The nanobody studied here covers a mostly helical patch, and the loops beside it, on a ribosomal L7Ae/L30e/S12e/Gadd45 family protein from a Calditrichota bacterium. The sequence shown may be only one domain of that protein. Every structure and binding outcome below is computed rather than measured.

Target: MARIQQIELKEKLITLLGFAKKSRQLICGYEGVRRGVSRNTIVFIVIDNELAEHTKEKIHHLARKQGIPVYSAKPQKNGVKLVDSTGYKVVGMSRGGLADGFMSTLKQES

Starting nanobody: QVQLVESGGGLVQAGDSLRLSCAASGRGASNYDRAWFRQAPGKEREFVAAIFSDDDDTYYADSVRGRFTISKDNAKNTVNLRMNSLKSEDTAIYYCAALRIYRSGGTTVYGLHLYWGQGTQVTVSS

The two are predicted to dock like this:
């Protein structure tokens, strides 16, 4: 069973999300992410770590069917939350170099 | 405020190489994360390449990986995009972008702002 992995929103991750949003490679909001998962256009999901548990469960169920990783993003101390940097508590990332950069950054920052 | 000016675009043939430059002016411009985006007619602006200010890490769109190289010259506050093996599908307006990160205490990001250049046209004929 894949658990939702907790990550910390450090500067590089915030930058990659910012570039992704401005290039429309960031799919924003629960309904957008739900549709993107069903269309197989999302390679991972990032959620706010304070998202309600029932909503986290819905996202986890949705993502598990397609084998899509889900990351729960915790802000740095006194830092921006996912919603502060993206405008949404749930986002998905399309395939591409920004998604690759996000994933590789996570592997380097354990 | 930061201003970004792209240059180096033009008309070339498939297989040619071209180098784009993006000069940044304004206070603190050398400390921004920089990127290239492009927009073909009738399409949305898409990410091409990025370079990070503090560690020079680079990231590329899959469609340009291995062909394009982003680099920076801190002395001139300039970011370059070397484009090799150009294809007709690379035809687009290329935009330079700079992302300002607002920090507190050196560990905490509290805001961000994205600046765009005016664009330079690259046309690749087959």
């Amino acid at each position: 069973m894949a658990r939702i992995q907790q990550i910390e929103l450090k500067e590089k991750l915030i930058t990659l999300l910012g570039f992704a949003k401005k290039s429309r490679q960031l799919i924003c909001g629960y309904e957008g992410v739900r549709r993107g998962v069903s269309r197989n256009t999302i390679v991972f999901i990032v959620i706010d770590n304070e998202l309600a548990e029932h909503t986290k469960e819905k996202i986890h169920h949705l993502a598990r069917k397609q084998g899509i990783p889900v990351y729960s993003a915790k802000p740095q101390k006194n830092g921006v939350k996912l919603v502060d940097s993206t405008g949404y508590k749930v986002v998905g990332m399309s395939r591409g170099g920004l998604a690759d950069g996000f994933m590789s950054t996570l592997k380097q920052e354990s | 405020q930061v201003q970004l000016v792209e240059s180096g675009g033009g008309l070339v043939q498939a297989g040619d190489s071209l180098r784009l430059s993006c000069a940044a002016s304004g206070r603190g411009a050398s400390n921004y994360d920089r990127a290239w985006f492009r927009q073909a007619p009738g399409k949305e602006r898409e990410f091409v390449a990025a370079i990070f200010s503090d560690d020079d890490d680079t990231y590329y769109a899959d469609s340009v990986r291995g062909r394009f190289t982003i680099s920076k010259d801190n002395a001139k506050n300039t970011v370059n995009l070397r484009m090799n093996s150009l294809k007709s599908e690379d035809t687009a307006i290329y935009y330079c972008a700079a992302l300002r990160i607002y920090r507190s205490g050196g560990t905490t990001v509290y805001g961000l702002h994205l600046y765009w250049g005016q664009g330079t046209q690259v046309t690749v004929s087959s």

Residues are numbered sequentially along each chain, not by an antibody scheme. Each trial changes the best nanobody so far, called the reference, and is compared with it.

In the starting design, CDR3 residue R103 forms a salt bridge with the target's E11, so what follows from R103S? The change is predicted to be neutral, and the reference stays. Serine makes no lasting contact with the target, which suggests that this salt bridge contributes little in the starting design.

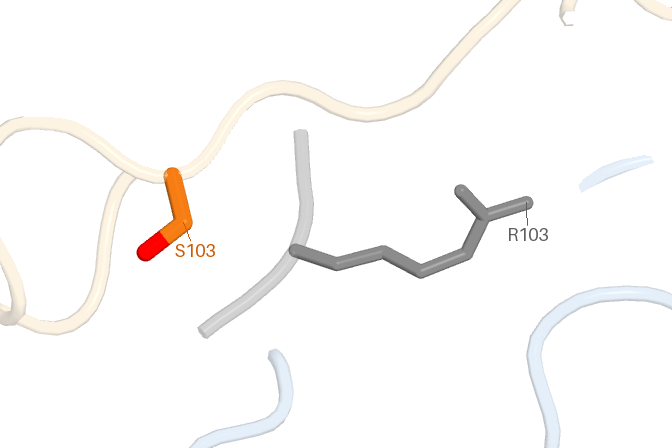
R103S, with the old binder laid onto the new pose, the old side chain gray and the new one orange; target residues are blue in close-ups, but none is near enough to be drawn here. Here and below, any dashes link polar atoms that lie close in one sampled model; the description keeps to bonds found in a majority of the models.

What if I101V and Y110R are made together in CDR3, where I101 rests against the target's E11 and Y110 only grazes its V80? The modelled interface improves, and this design becomes the reference. V101 reaches target residues I14 and V80 as well as E11, while R110 hydrogen-bonds to the backbone of the target's G79. A compact hydrophobic side chain and a long hydrogen-bond donor may together seat CDR3 better, though this trial cannot divide the credit.

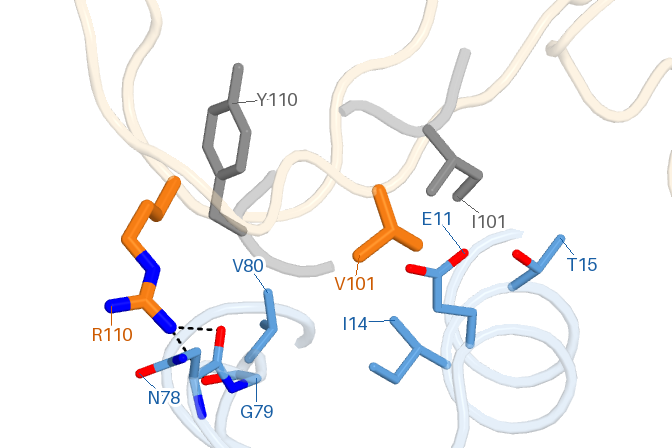
I101V and Y110R, with target residues E11, I14, T15, N78, G79 and V80.

CDR3 residue L112 lies against the target's I14 and S85; how does L112I fare? It is expected to be a weaker binder and is set aside. Isoleucine keeps S85 but loses I14, and the nanobody shifts on the target. Branching closer to the backbone probably gives it the wrong shape for this spot.

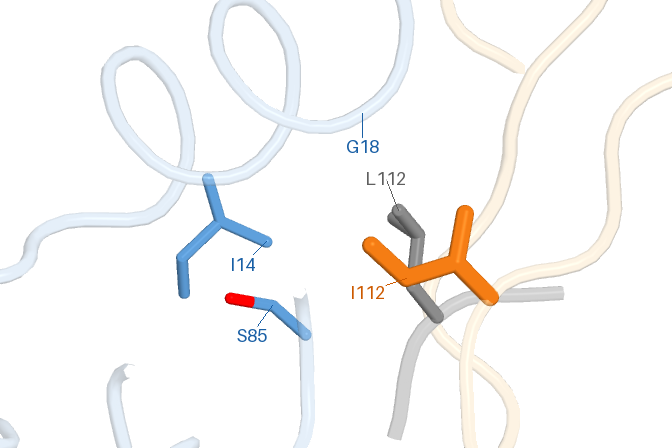
L112I, with target residues I14, G18 and S85.

V101 touches the target's E11, I14 and V80, and L114, also in CDR3, touches its K22. What comes of combining V101G and L114Y? Predicted affinity is about the same, so neither change is kept. G101 hardly reaches E11, whereas Y114 lies against target residues G18 and K22 and hydrogen-bonds to the G18 backbone. A loss at one position may offset a gain at the other.

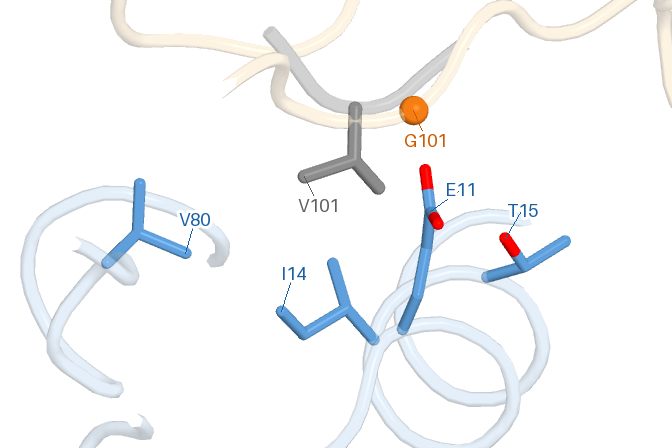
V101G, with target residues E11, I14, T15 and V80.

A35 in CDR1 sits against the target's F19, while R103 now pairs with its E11 and hydrogen-bonds to its Q76 and the K77 backbone. What do A35P and R103Y do together? The design is far less likely to bind, by the model, and is dropped. P35 still touches F19, and Y103 hydrogen-bonds to E11 and meets the target's V80, but the salt bridge is gone, as is the hydrogen bond from binder D33 to target T15. Proline may strain its strand, or tyrosine may replace arginine poorly; the two effects cannot be separated.

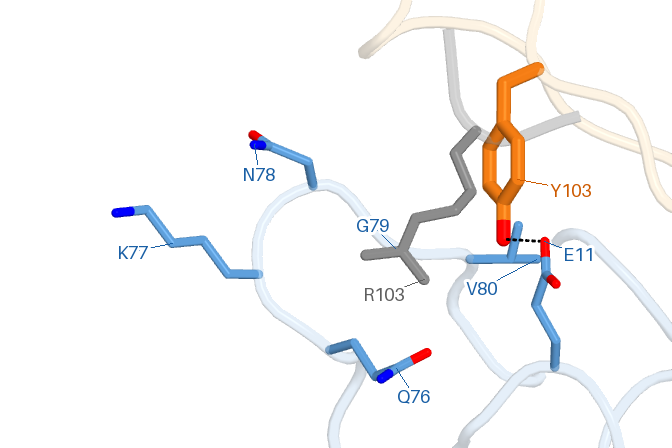
R103Y, with target residues E11, Q76, K77, N78, G79 and V80.

What happens when R110, hydrogen-bonded to the backbone of the target's G79, undergoes R110Q? Predicted affinity is lower, and the reference keeps arginine. Glutamine finds no stable partner, and binder V101 loses touch with target V80. Arginine's longer reach seems to help hold CDR3 against this target loop.

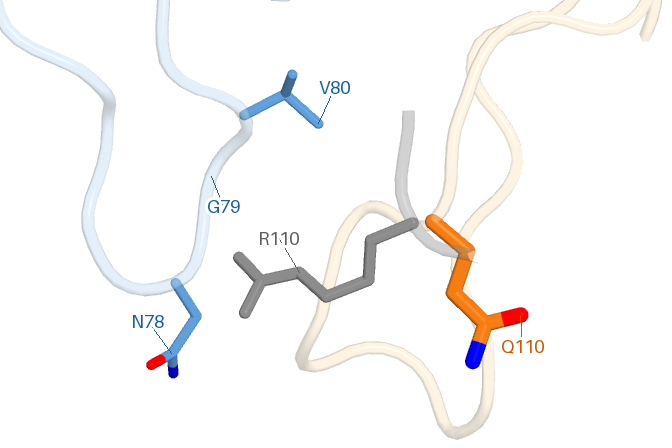
R110Q, with target residues N78, G79 and V80.

G111 in CDR3 only brushes the target's V80 and D84, so what is the effect of G111H? The modelled interface deteriorates, and the change is discarded. Histidine makes no lasting contact, the bond from binder R110 to target G79 disappears, and binder V101 leaves target E11 and V80. The loop may depend on a backbone shape that glycine adopts most easily.

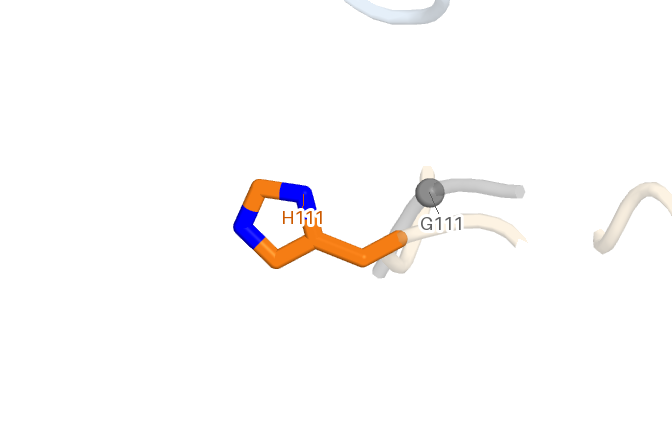
G111H, with the old binder laid onto the new pose and no target residue close enough to draw.

D57 in CDR2 forms a salt bridge with the target's K12; where does D57Y lead? This design is expected to be a much weaker binder, so the reference stands. Tyrosine lies against target residues K12 and Q108, but it carries no charge, and nearby binder Y59 loses its hydrogen bond to K12. Added surface apparently cannot make up for the polar pairing around this lysine.

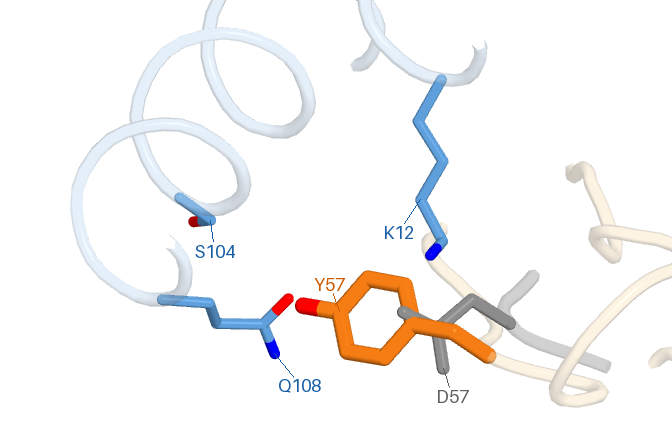
D57Y, with target residues K12, S104 and Q108.

How does G111M, a flexible side chain in place of the glycine that skims the target's V80 and D84, compare with the reference? It is predicted to be deleterious and is not kept. Methionine gains no stable contact, and binder R110 again lets go of target G79. As with histidine, the likely cost is a disturbed loop.

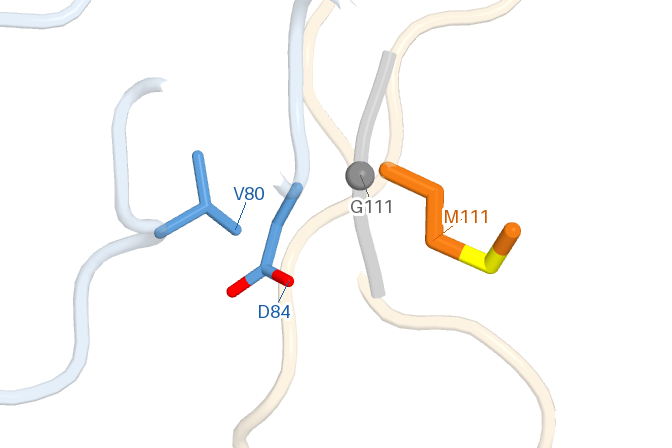
G111M, with target residues V80 and D84.

A50 in CDR2 touches the target's F19, and G111 lies at the fringe of its V80 and D84. What results from A50F with G111L? Predicted affinity is far lower, and both changes are dropped. F50 spreads over target residues T15, L16 and F19, while L111 scarcely meets D84 and S85, and binder Y59 loses its hold on target K12. The ring may crowd the centre of the interface, but other replacements of G111 are already unfavourable, so A50F cannot be blamed alone.

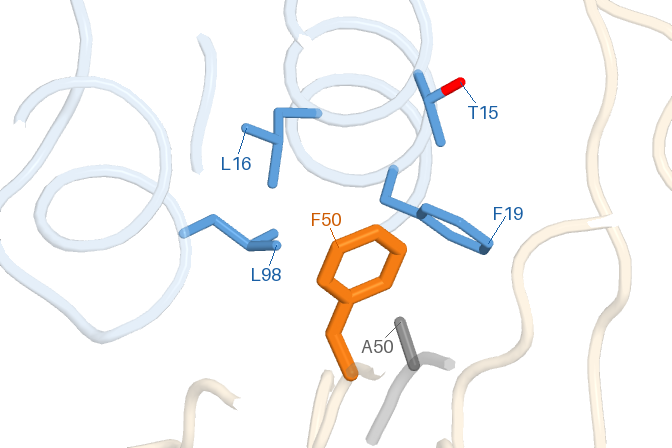
A50F, with target residues T15, L16, F19 and L98.

CDR3 residue Y102 makes only glancing contact with the target's V80, so what does Y102T do? The nanobody is less likely to bind, by the model, and tyrosine stays. Threonine has no lasting target contact, and neighbouring R103 loses its hydrogen bond to the target's K77 backbone. The ring may support the shape of CDR3 more than it grips the target.

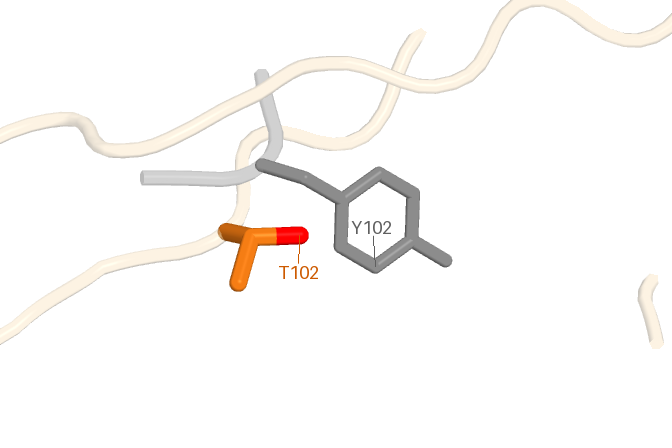
Y102T, with no target residue close enough to draw.

V101 nestles among the target's E11, I14 and V80; what if V101I restores the original residue while R110 remains? The modelled interface deteriorates, so valine is retained. Of those partners, isoleucine keeps only I14. This trial isolates position 101 and suggests that, with R110 present, even one extra carbon spoils the fit.

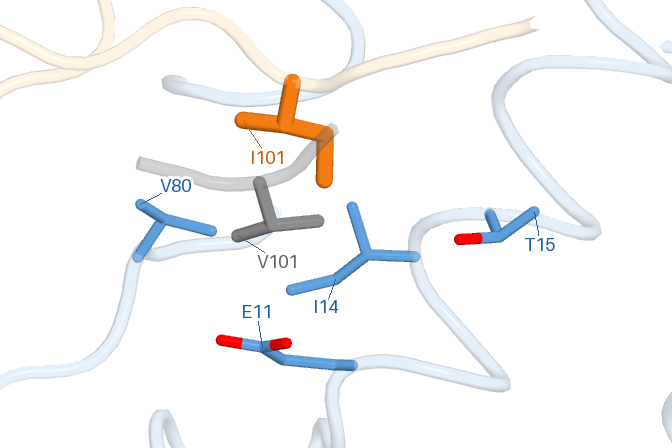
V101I, with target residues E11, I14, T15 and V80.

What about D57S, which puts a small polar residue in place of the aspartate paired with the target's K12? Predicted affinity is lower, and the reference is unchanged. Serine hydrogen-bonds to K12 but cannot form a salt bridge. Since both a small and a large neutral replacement fall short, the negative charge probably matters.

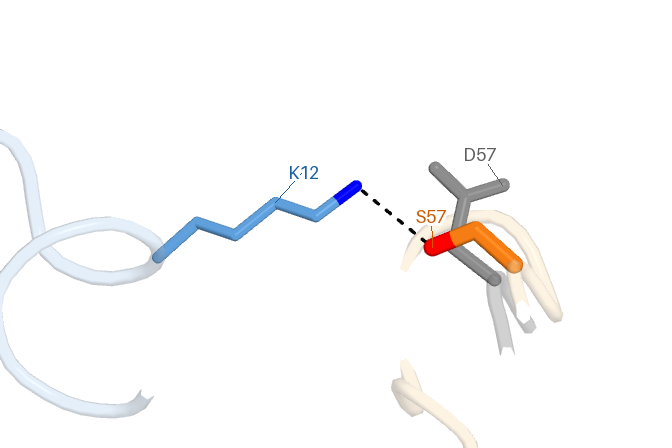
D57S, with target residue K12.

G111R places a positive charge where glycine just reaches the target's V80 and acidic D84; how does it turn out? The design is expected to be a weaker binder and is set aside. R111 forms no lasting pair with D84, and binder residues R103 and R110 lose their hydrogen bonds to the target backbone. Aromatic, aliphatic and charged replacements all do poorly here, which points to a need for glycine's small size or flexibility.

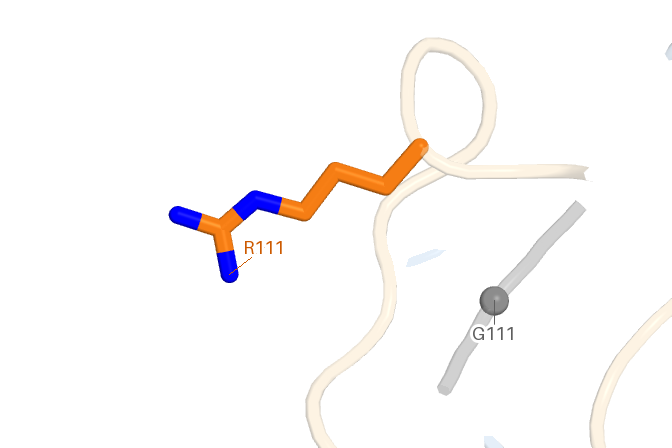
G111R, with the old binder laid onto the new pose and no target residue close enough to draw.

R34 in CDR1 has only marginal contact with the target's F19, so what follows from R34T? The change is predicted to be deleterious and is not adopted. Threonine is just as marginal at F19, but binder V101 loses target I14 and V80, and binder D33 comes close to the like-charged target E11. The effect looks indirect, perhaps because R34 helps position the nanobody's loops.

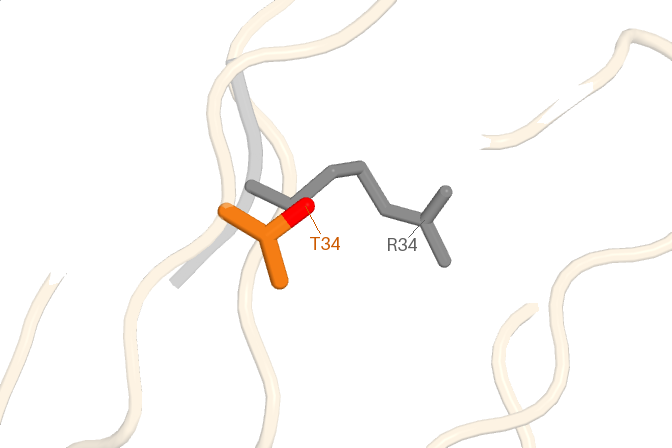
R34T, with no target residue close enough to draw.

L114 rests against the target's K22; what happens with L114D? Predicted affinity is higher, and this design becomes the reference. Aspartate stays against K22 and adds a salt bridge to it. In the binder framework, R45 now hydrogen-bonds to the K22 backbone and W116 settles against that same lysine. Matching its charge probably outweighs the few contacts lost elsewhere.

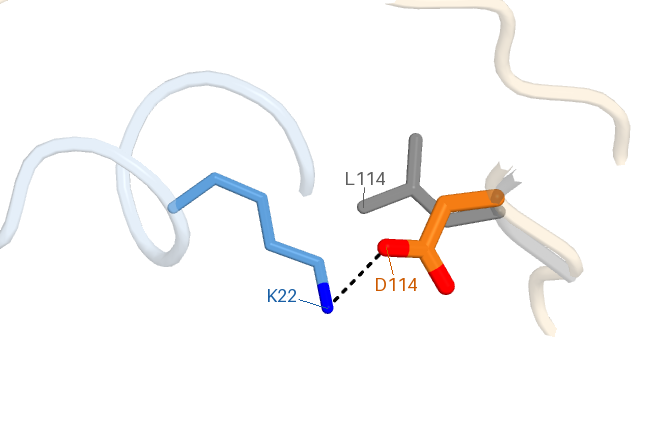
L114D, with target residue K22.

R34 skims the target's F19, while F52 in CDR2 covers its K12, T15, L16 and F19. What do R34E and F52L do as a pair? The modelled interface deteriorates, and neither is carried forward. E34 remains at the edge of F19, and L52 keeps only K12. Losing the ring's broad coverage is a plausible cause, but replacing R34 with threonine is unfavourable too, so either change could contribute.

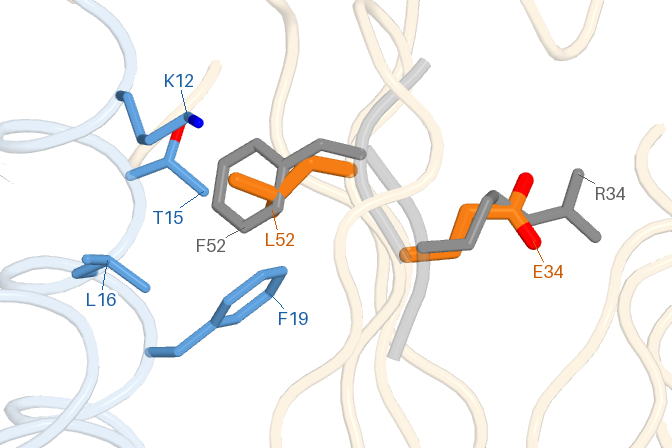
F52L and R34E, with target residues K12, T15, L16 and F19.

V109 in CDR3 has no lasting target contact in the reference, so what is the effect of V109R? The nanobody is more likely to bind, by the model, and becomes the reference. Arginine has no stable partner either, although binder F47 now touches target F19 and binder L112 touches target G18. The contacts do not show why this change helps.

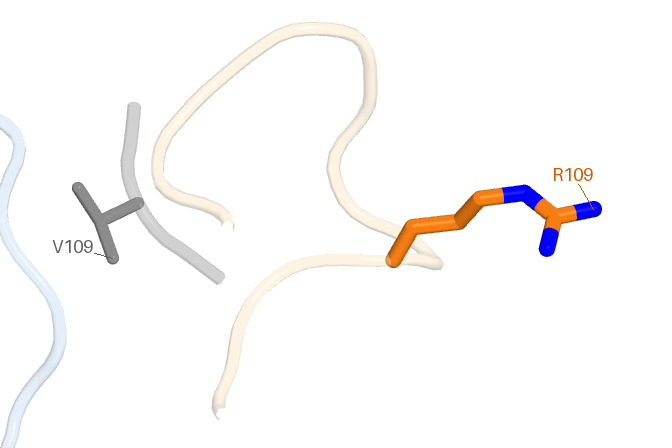
V109R, with the old binder laid onto the new pose and no target residue close enough to draw.

That design is the best overall, carrying I101V, V109R, Y110R and L114D. It is expected to be a much stronger binder than the start, and its interface is predicted with confidence.

Final nanobody: QVQLVESGGGLVQAGDSLRLSCAASGRGASNYDRAWFRQAPGKEREFVAAIFSDDDDTYYADSVRGRFTISKDNAKNTVNLRMNSLKSEDTAIYYCAALRVYRSGGTTRRGLHDYWGQGTQVTVSS

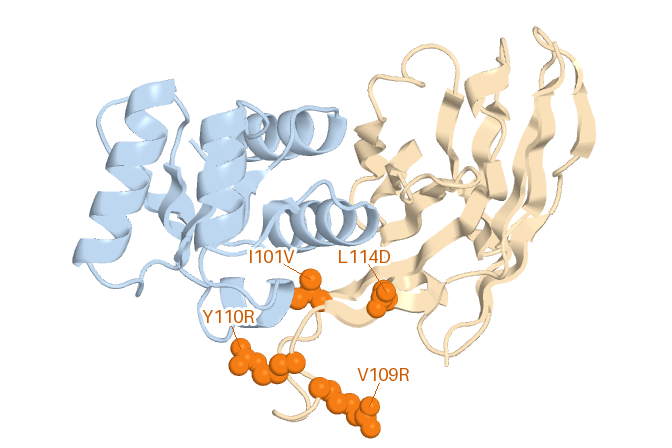
The whole final complex, with the target pale blue, the binder pale orange and the side chains that differ from the start as orange spheres.

The predictions favor a binder that covers the target's F19 and nearby T15 and L16 with hydrophobic side chains, here the small A35 and A50 alongside F37, F47, F52 and L99. Around this centre, they favor acidic partners for the target's lysines: binder D57, accompanied by D55, at K12, and binder D114 at K22. In CDR3 they favor a compact valine at 101 against target E11, I14 and V80, leucine at 112, and an arginine at 110 that reaches the target's G79 backbone. Arginine at 109 is also preferred, for reasons that remain unclear.

The predictions argue against removing the charge at binder position 57, enlarging V101 to isoleucine or putting a bulky side chain on G111. They also favor keeping binder R34 and Y102, which hardly touch the target but may hold the loops in place. The combinations A35P with R103Y and A50F with G111L are best avoided as well, although the harm cannot be assigned to a single change in either.